User: The target is a nitroreductase domain-containing protein from Megamonas.
Its sequence: MEFLQALKNRRSIYNLGTNVNLSNKEITSIISDCLKYSPSAFNYPTTNVIIAFGEKHQQIWQITTDILKEKLAKKEETFAVAQNKINKFKAGVGTILFFEDTEIINELKETYAMYAENFSTWSNQANGMLQNNIWTALSQANIGANLQHYNPLIDDKIKELFSIPDTWKLTAQMPFGSIEAQPNEKYIEDISTRLKIY
The starting minibinder, 90 residues long: SEEVIAGLREIIELLKHFKGSNIEDVGILMQKDIRELIEKIRNGELTEEEIREILKEMLEDFEIIMKIKNEDDSVIEDVQEIIKILEGLL

Predicted structure:
């Protein structure tokens, strides 16, 4: 089954480069299809994305580096680990920023008051499904990616950089590019304790 | 203060699990810093307020460490437990 093979092949790829055979437009088309066809609670999408290429992609990671340099000013070894990791992201083609639209979430909570506590959870679940769909689709196109959570540290500077509304809550960052190193072999644990059949 | 020392000793044991990860060297340095902190607490060199400030700074450090470790690394649960211990001491 082609889809199951795509799931098996998707890995976290941290060593990224610019040697991709797809244009920015073709990459955008893949991501757009994932955005169109990923599910959402009550068919009300609450997930927004920004795709950053080139200079905007670089600026995301420079912002992140600058914030961590300040916070880790007295912790040189920890900052060196962070800087080394972020430099690998900067070397890629681009970065996808994932957001929840808190204005839509709040409207759903008001409209369906009985489920008000569920909508934040369901929105977060929908964001995760979109993230994995994009990640898997990029992997199938031989584009490596990984998922990062420098939010909420970077939120204010990202908001300034892209002039986005306060109602867009940053949830994740996915840098992507060519696969410059293969991941370590993945050991898959026995699932018998996590799966019950009746 | 015995509760704080006990918690810090538990954190040292969890930090030993960082061996082989991309944050191994960070773990070694933090173990050294925590051992020095324990000695200062035992010697009465720190006030409760000073201890609380150091624990708050340490909590912030582990929250950042959670972001910079590799996601396929087995230390995720260890970092989460360290954060839980620090939150309980504060």
């Amino acid at each position: 089954m082609e889809f199951l093979q795509a799931l098996k092949n998707r890995r976290s790829i941290y060593n990224l480069g610019t040697n991709v055979n797809l244009s920015n437009k073709e990459i955008t088309s893949i991501i757009s299809d994932c955005l169109k066809y990923s599910p959402s609670a009550f068919n009300y999408p609450t997930t927004n994305v920004i795709i950053a290429f080139g200079e905007k992609h670089q600026q995301i990671w420079q912002i992140t580096t600058d914030i961590l340099k300040e916070k880790l000013a007295k912790k040189e070894e920890t900052f060196a680990v962070a800087q080394n990791k972020i430099n690998k992201f900067k070397a890629g083609v681009g970065t996808i920023l994932f957001f929840e639209d808190t204005e839509i979430i709040n409207e759903l909570k008001e409209t369906y008051a009985m489920y008000a506590e569920n909508f934040s959870t369901w929105s977060n679940q929908a964001n995760g499904m979109l993230q994995n769909n994009i990640w898997t689709a990029l992997s199938q196109a031989n584009i490596g990616a990984n998922l990062q959570h420098y939010n909420p540290l970077i939120d204010d500077k990202i908001k300034e950089l892209f002039s986005i509304p306060d109602t867009w809550k940053l949830t994740a960052q996915m840098p992507f590019g060519s696969i410059e190193a293969q991941p370590n072999e993945k050991y898959i644990e026995d699932i018998s304790t996590r799966l019950k059949i009746y | 203060s015995e509760e704080v020392i006990a918690g810090l000793r538990e954190i040292i044991e969890l930090l030993k699990h960082f061996k082989g990860s991309n944050i191994e060297d960070v773990g070694i340095l933090m173990q050294k810093d925590i051992r020095e902190l324990i000695e200062k607490i035992r010697n009465g060199e720190l006030t409760e307020e000073e201890i609380r400030e150091i624990l708050k700074e340490m909590l912030e450090d582990f929250e950042i460490i959670m972001k910079i470790k590799n996601e396929d690394d087995s230390v995720i649960e260890d970092v989460q437990e360290i954060i839980k211990i620090l939150e309980g001491l504060l």
What site does it occupy?

Model: It lies against a helical patch of mixed charged and nonpolar residues and a neighbouring loop. Every structure here, and every gain, loss or tie, is computed rather than measured.

Binder helix 2 meets target E77 and T78. Helix 3 covers target K71, L72, K75, V81 and A82 and reaches the loop around Y150.

User: What do the swaps I23W and M58A do?

Model: The variant scores below the start. Binder loop residue I23 only grazes target V81, and M58 in helix 3 has no stable target contact. The variant cannot be placed reliably on the target, so neither swap can be singled out.

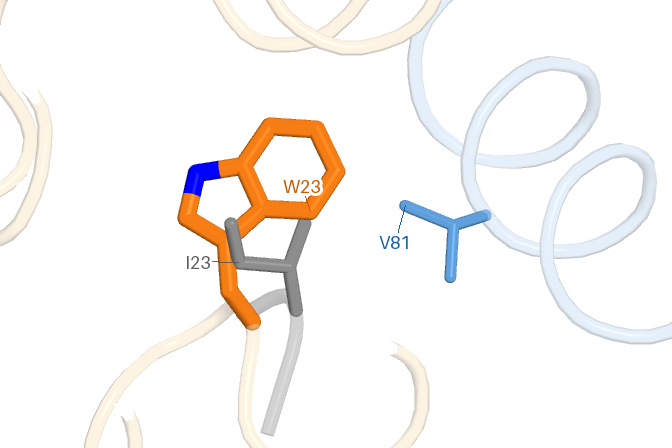
I23W near target V81, overlaid on the earlier design's pose, with the old side chain gray, the new one orange and the target blue. Here and below, any dashes link polar atoms that lie close in one sampled model; the text follows the consensus of the predictions, so the two can differ.

User: What about I64V with K67I?

Model: This also scores below the start. In helix 3, I64 rests against target K71 and L72, while K67 hydrogen-bonds to the backbone of target H149 and N151. The new pose is uncertain, but valine is shorter and isoleucine's side chain cannot hydrogen-bond, so either loss may matter.

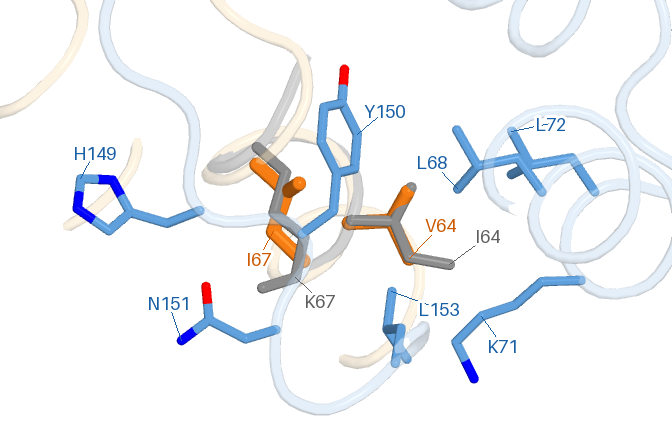
K67I and I64V with target K71, L72, H149, Y150 and N151.

User: And V26A with K67F?

Model: Again the result is below the start. V26 in helix 2 sits against target E77 and T78, and K67 lies along target H149, Y150 and L153. No dependable pose emerges. Alanine plausibly fills too little space, or phenylalanine cannot replace lysine's hydrogen bonds.

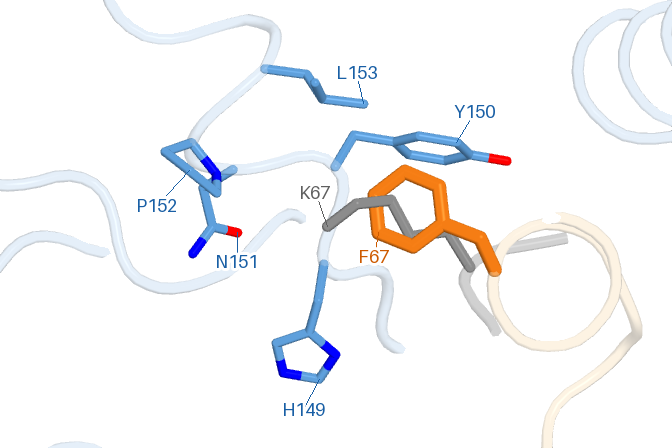
K67F beside target residues H149 through L153.

User: How does D61H fare alone?

Model: It scores far above the start and becomes the best design so far. D61 in helix 3 forms a salt bridge with target K75. Histidine gives that up but still leans on K75, and adds packing and a hydrogen bond with target T78. Binder I23 also settles against target V81, and binder D25 no longer sits close to the like-charged target E77. A ring that reaches T78 seems to seat the binder better.

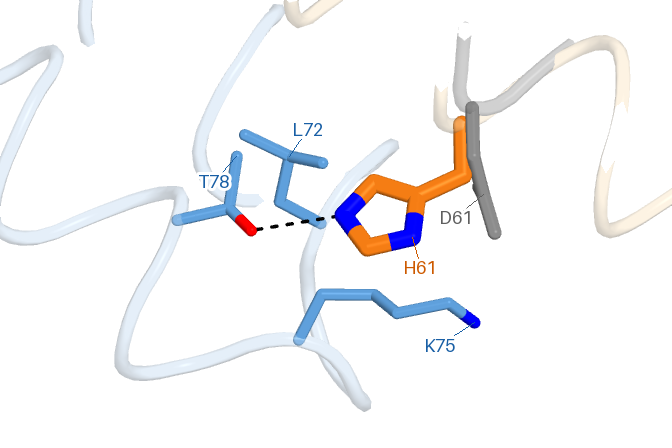
D61H with target L72, K75 and T78.

User: With H61 kept, what comes of D25E and K69L?

Model: The pair scores above the best design so far, and both swaps carry forward. In helix 2, D25 has no lasting contact, while E25 brushes target E77. Binder loop position 69 bonds to target K85 through its backbone either way, and binder I68 loses contact with target Y150. Removing a positive charge near K85 may help, though this round does not isolate that.

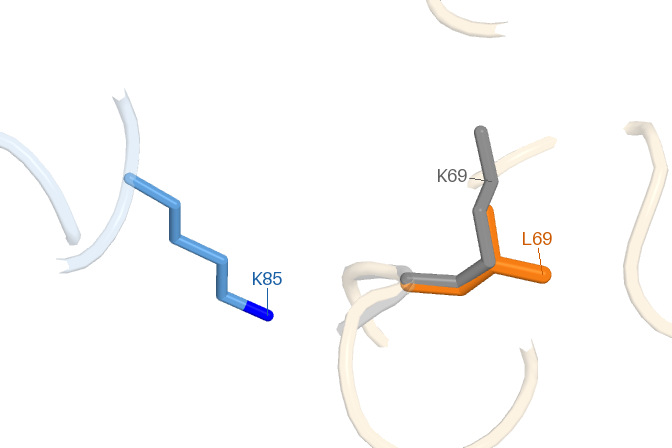
K69L beside target K85.

User: What happens with I28K and I54E?

Model: They score about level with the best design so far and are not kept. These positions, in helices 2 and 3, have no consistent target contact before or after, which may be why they tolerate charges.

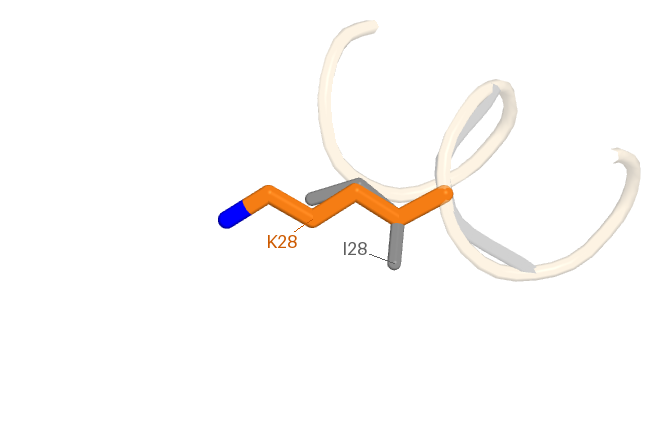
I28K, with no target residue near enough to draw.

User: And I65Q?

Model: It scores below the best design so far. Both isoleucine and glutamine only skim target T78 from helix 3, so the contacts do not explain the drop.

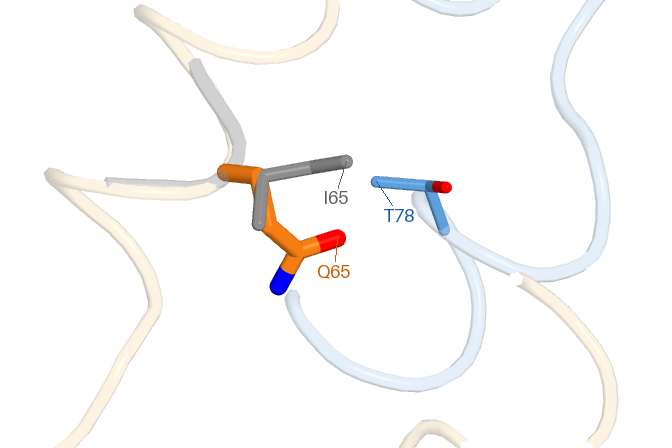
I65Q near target T78.

User: How about N22Q with H61Q?

Model: That round comes in below the best design so far. In the binder's loop, Q22 lies more fully against target V81 than N22 does. Q61 keeps the hydrogen bond to target T78 and the contact with K75, but loses histidine's packing against T78. The ring may offer more than a hydrogen bond, although Q22 could share the blame.

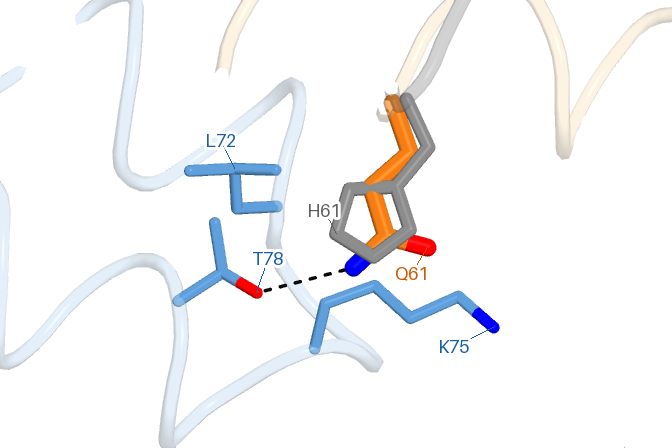
H61Q with target L72, K75 and T78.

User: What do I23W and M30E give?

Model: Together they score above the best design so far, and both are kept. Tryptophan rests on target V81, as isoleucine does. M30 in helix 2 has no regular partner, whereas E30 forms a salt bridge with target K75. Binder D33 gains one with K75 too, while binder I68 leaves V81.

Pairing acids with that lysine is a plausible benefit, but neither swap is tested alone. I23W also appears in the lower-scoring variant with M58A, so its own contribution is unclear.

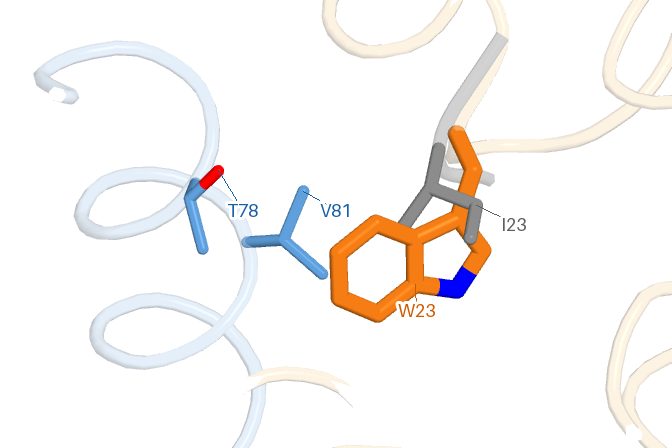
I23W with target T78 and V81.

User: What does L69R do?

Model: The design scores below the best so far. The backbone hydrogen bond to target K85 survives. Both arginine and lysine at this position belong to designs that trail their leucine counterparts, suggesting that positive charge is unwelcome beside K85.

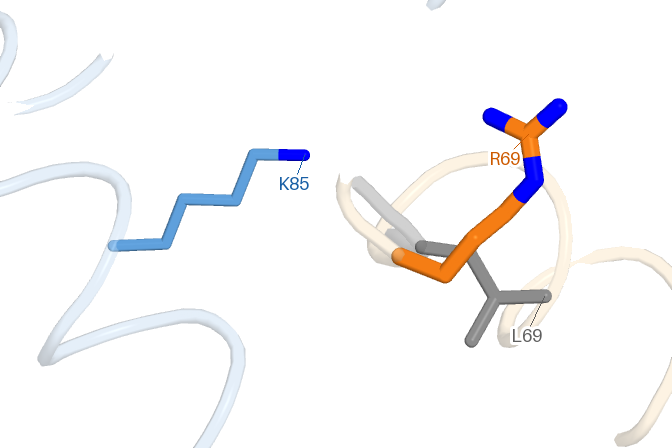
L69R beside target K85.

User: And V26T with N70L?

Model: These score far below the best design so far. V26 nestles against target E77 and T78, while binder loop residue N70 touches target Y14 and hydrogen-bonds to K85. The variant has no trustworthy placement. Threonine makes a packing position more polar and leucine removes a hydrogen-bonding amide, and either could be costly.

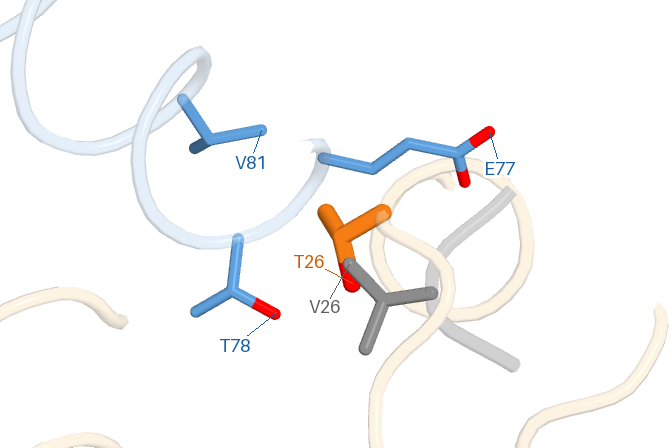
V26T with target E77, T78 and V81.

User: What about N22D?

Model: It scores about the same as the best design so far, so N22 stays. Either side chain only grazes target V81. Binder I65 gains packing with target T78 and binder D73 a salt bridge with target K85, while the backbones of binder I68 and L69 lose their bonds to K85. These changes may cancel.

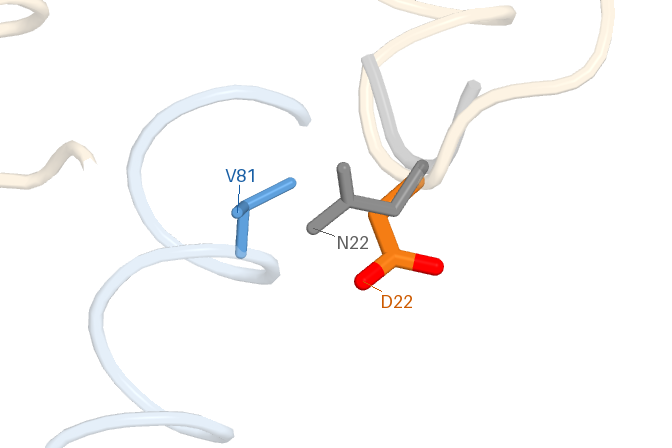
N22D near target V81.

User: How does I68Y turn out?

Model: It lands far below the best design so far. In helix 3, I68 sits on target A82 and bonds to K85 through its backbone. Tyrosine keeps both and also reaches target L68 and Y150. Binder E71 gains a salt bridge with target K186, and binder D72 gains packing and a bond to the backbone of target N184.

However, binder K67 loses its packing against target Y150 and L153. The bulky ring may displace that lysine, at a cost the added contacts do not repay.

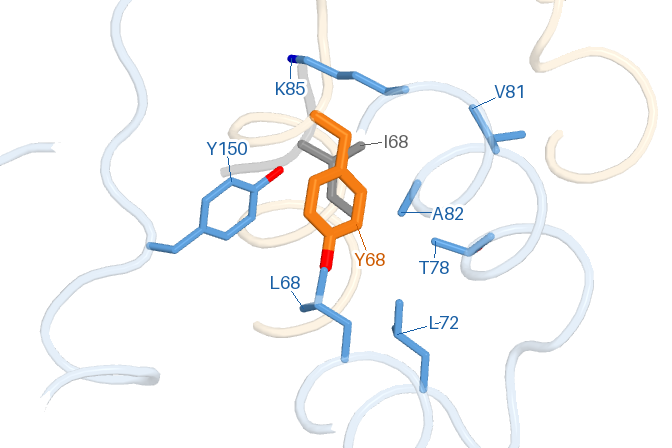
I68Y with target L68, A82, K85 and Y150.

User: What follows from E30N and D72P?

Model: The variant scores below the best design so far. Neutral N30 merely brushes target K75 and E77, giving up E30's salt bridge. In the binder's loop, proline trades D72's hydrogen bond to target N184 for contact with Y14. Target K85 gains a salt bridge with binder D73 but loses its bond to the L69 backbone. The polar contacts lost through either swap could explain the decline.

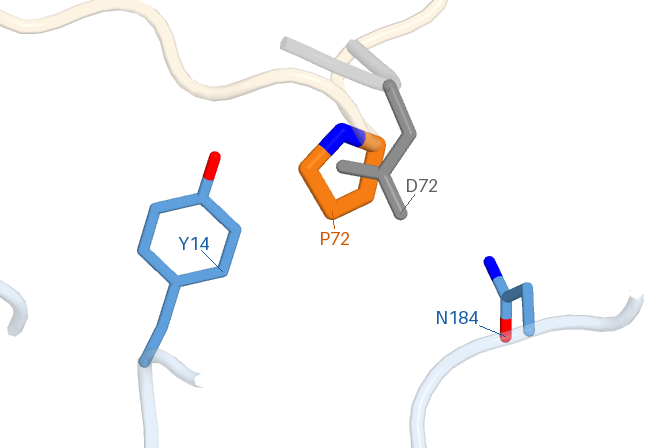
D72P with target Y14 and N184.

User: And L29F with I64Q?

Model: This pair scores far below the best design so far. L29 in helix 2 lies against target E77, and I64 against target K71 and L72. The new arrangement is too uncertain to read. Phenylalanine may be too bulky, or glutamine too polar beside L72.

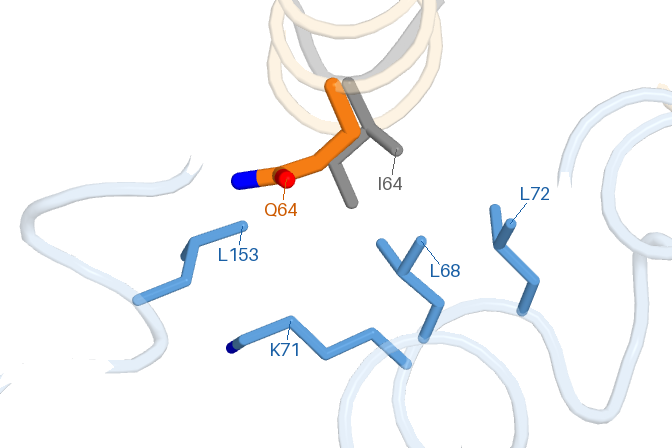
I64Q overlaid on the earlier design's pose, with target L68, K71, L72 and L153.

User: Which design is best overall?

Model: The one carrying I23W, D25E, M30E, D61H and K69L. It scores far above the start, and its interface is confidently predicted.
Its sequence: SEEVIAGLREIIELLKHFKGSNWEEVGILEQKDIRELIEKIRNGELTEEEIREILKEMLEHFEIIMKILNEDDSVIEDVQEIIKILEGLL

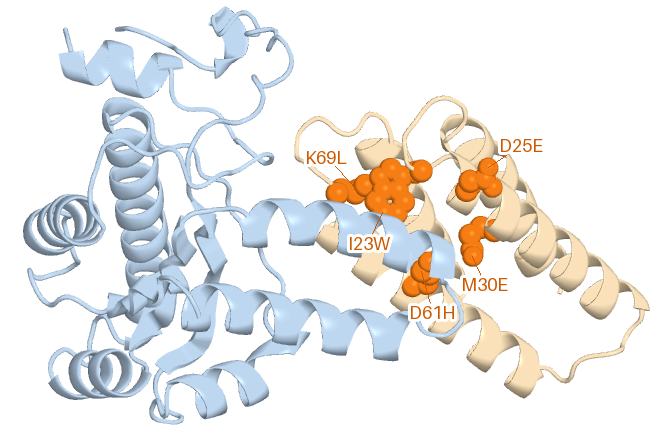
The final complex, with the target pale blue, the binder pale orange and side chains that differ from the start as orange spheres.

User: What does this target want from a binder?

Model: The predictions most clearly favor histidine at binder position 61, packing against target K75 and T78 and hydrogen-bonding to T78.

With less certainty, since most swaps come in pairs, they favor acids at binder positions 30 and 33 facing target K75, and aliphatic side chains at 26, 29, 64 and 68 along the helical patch. Binder W23 covers target V81, and K67 supplies hydrogen bonds to the backbone of the target's loop. Polar binder residues N70, E71 and D72 bond to target K85, S12 and N184 respectively.

The predictions argue against tyrosine at binder position 68, glutamine at 65 and positive charge at 69. Replacing V26, I64 or K67 also looks risky, as every variant that does so lacks a reliable pose.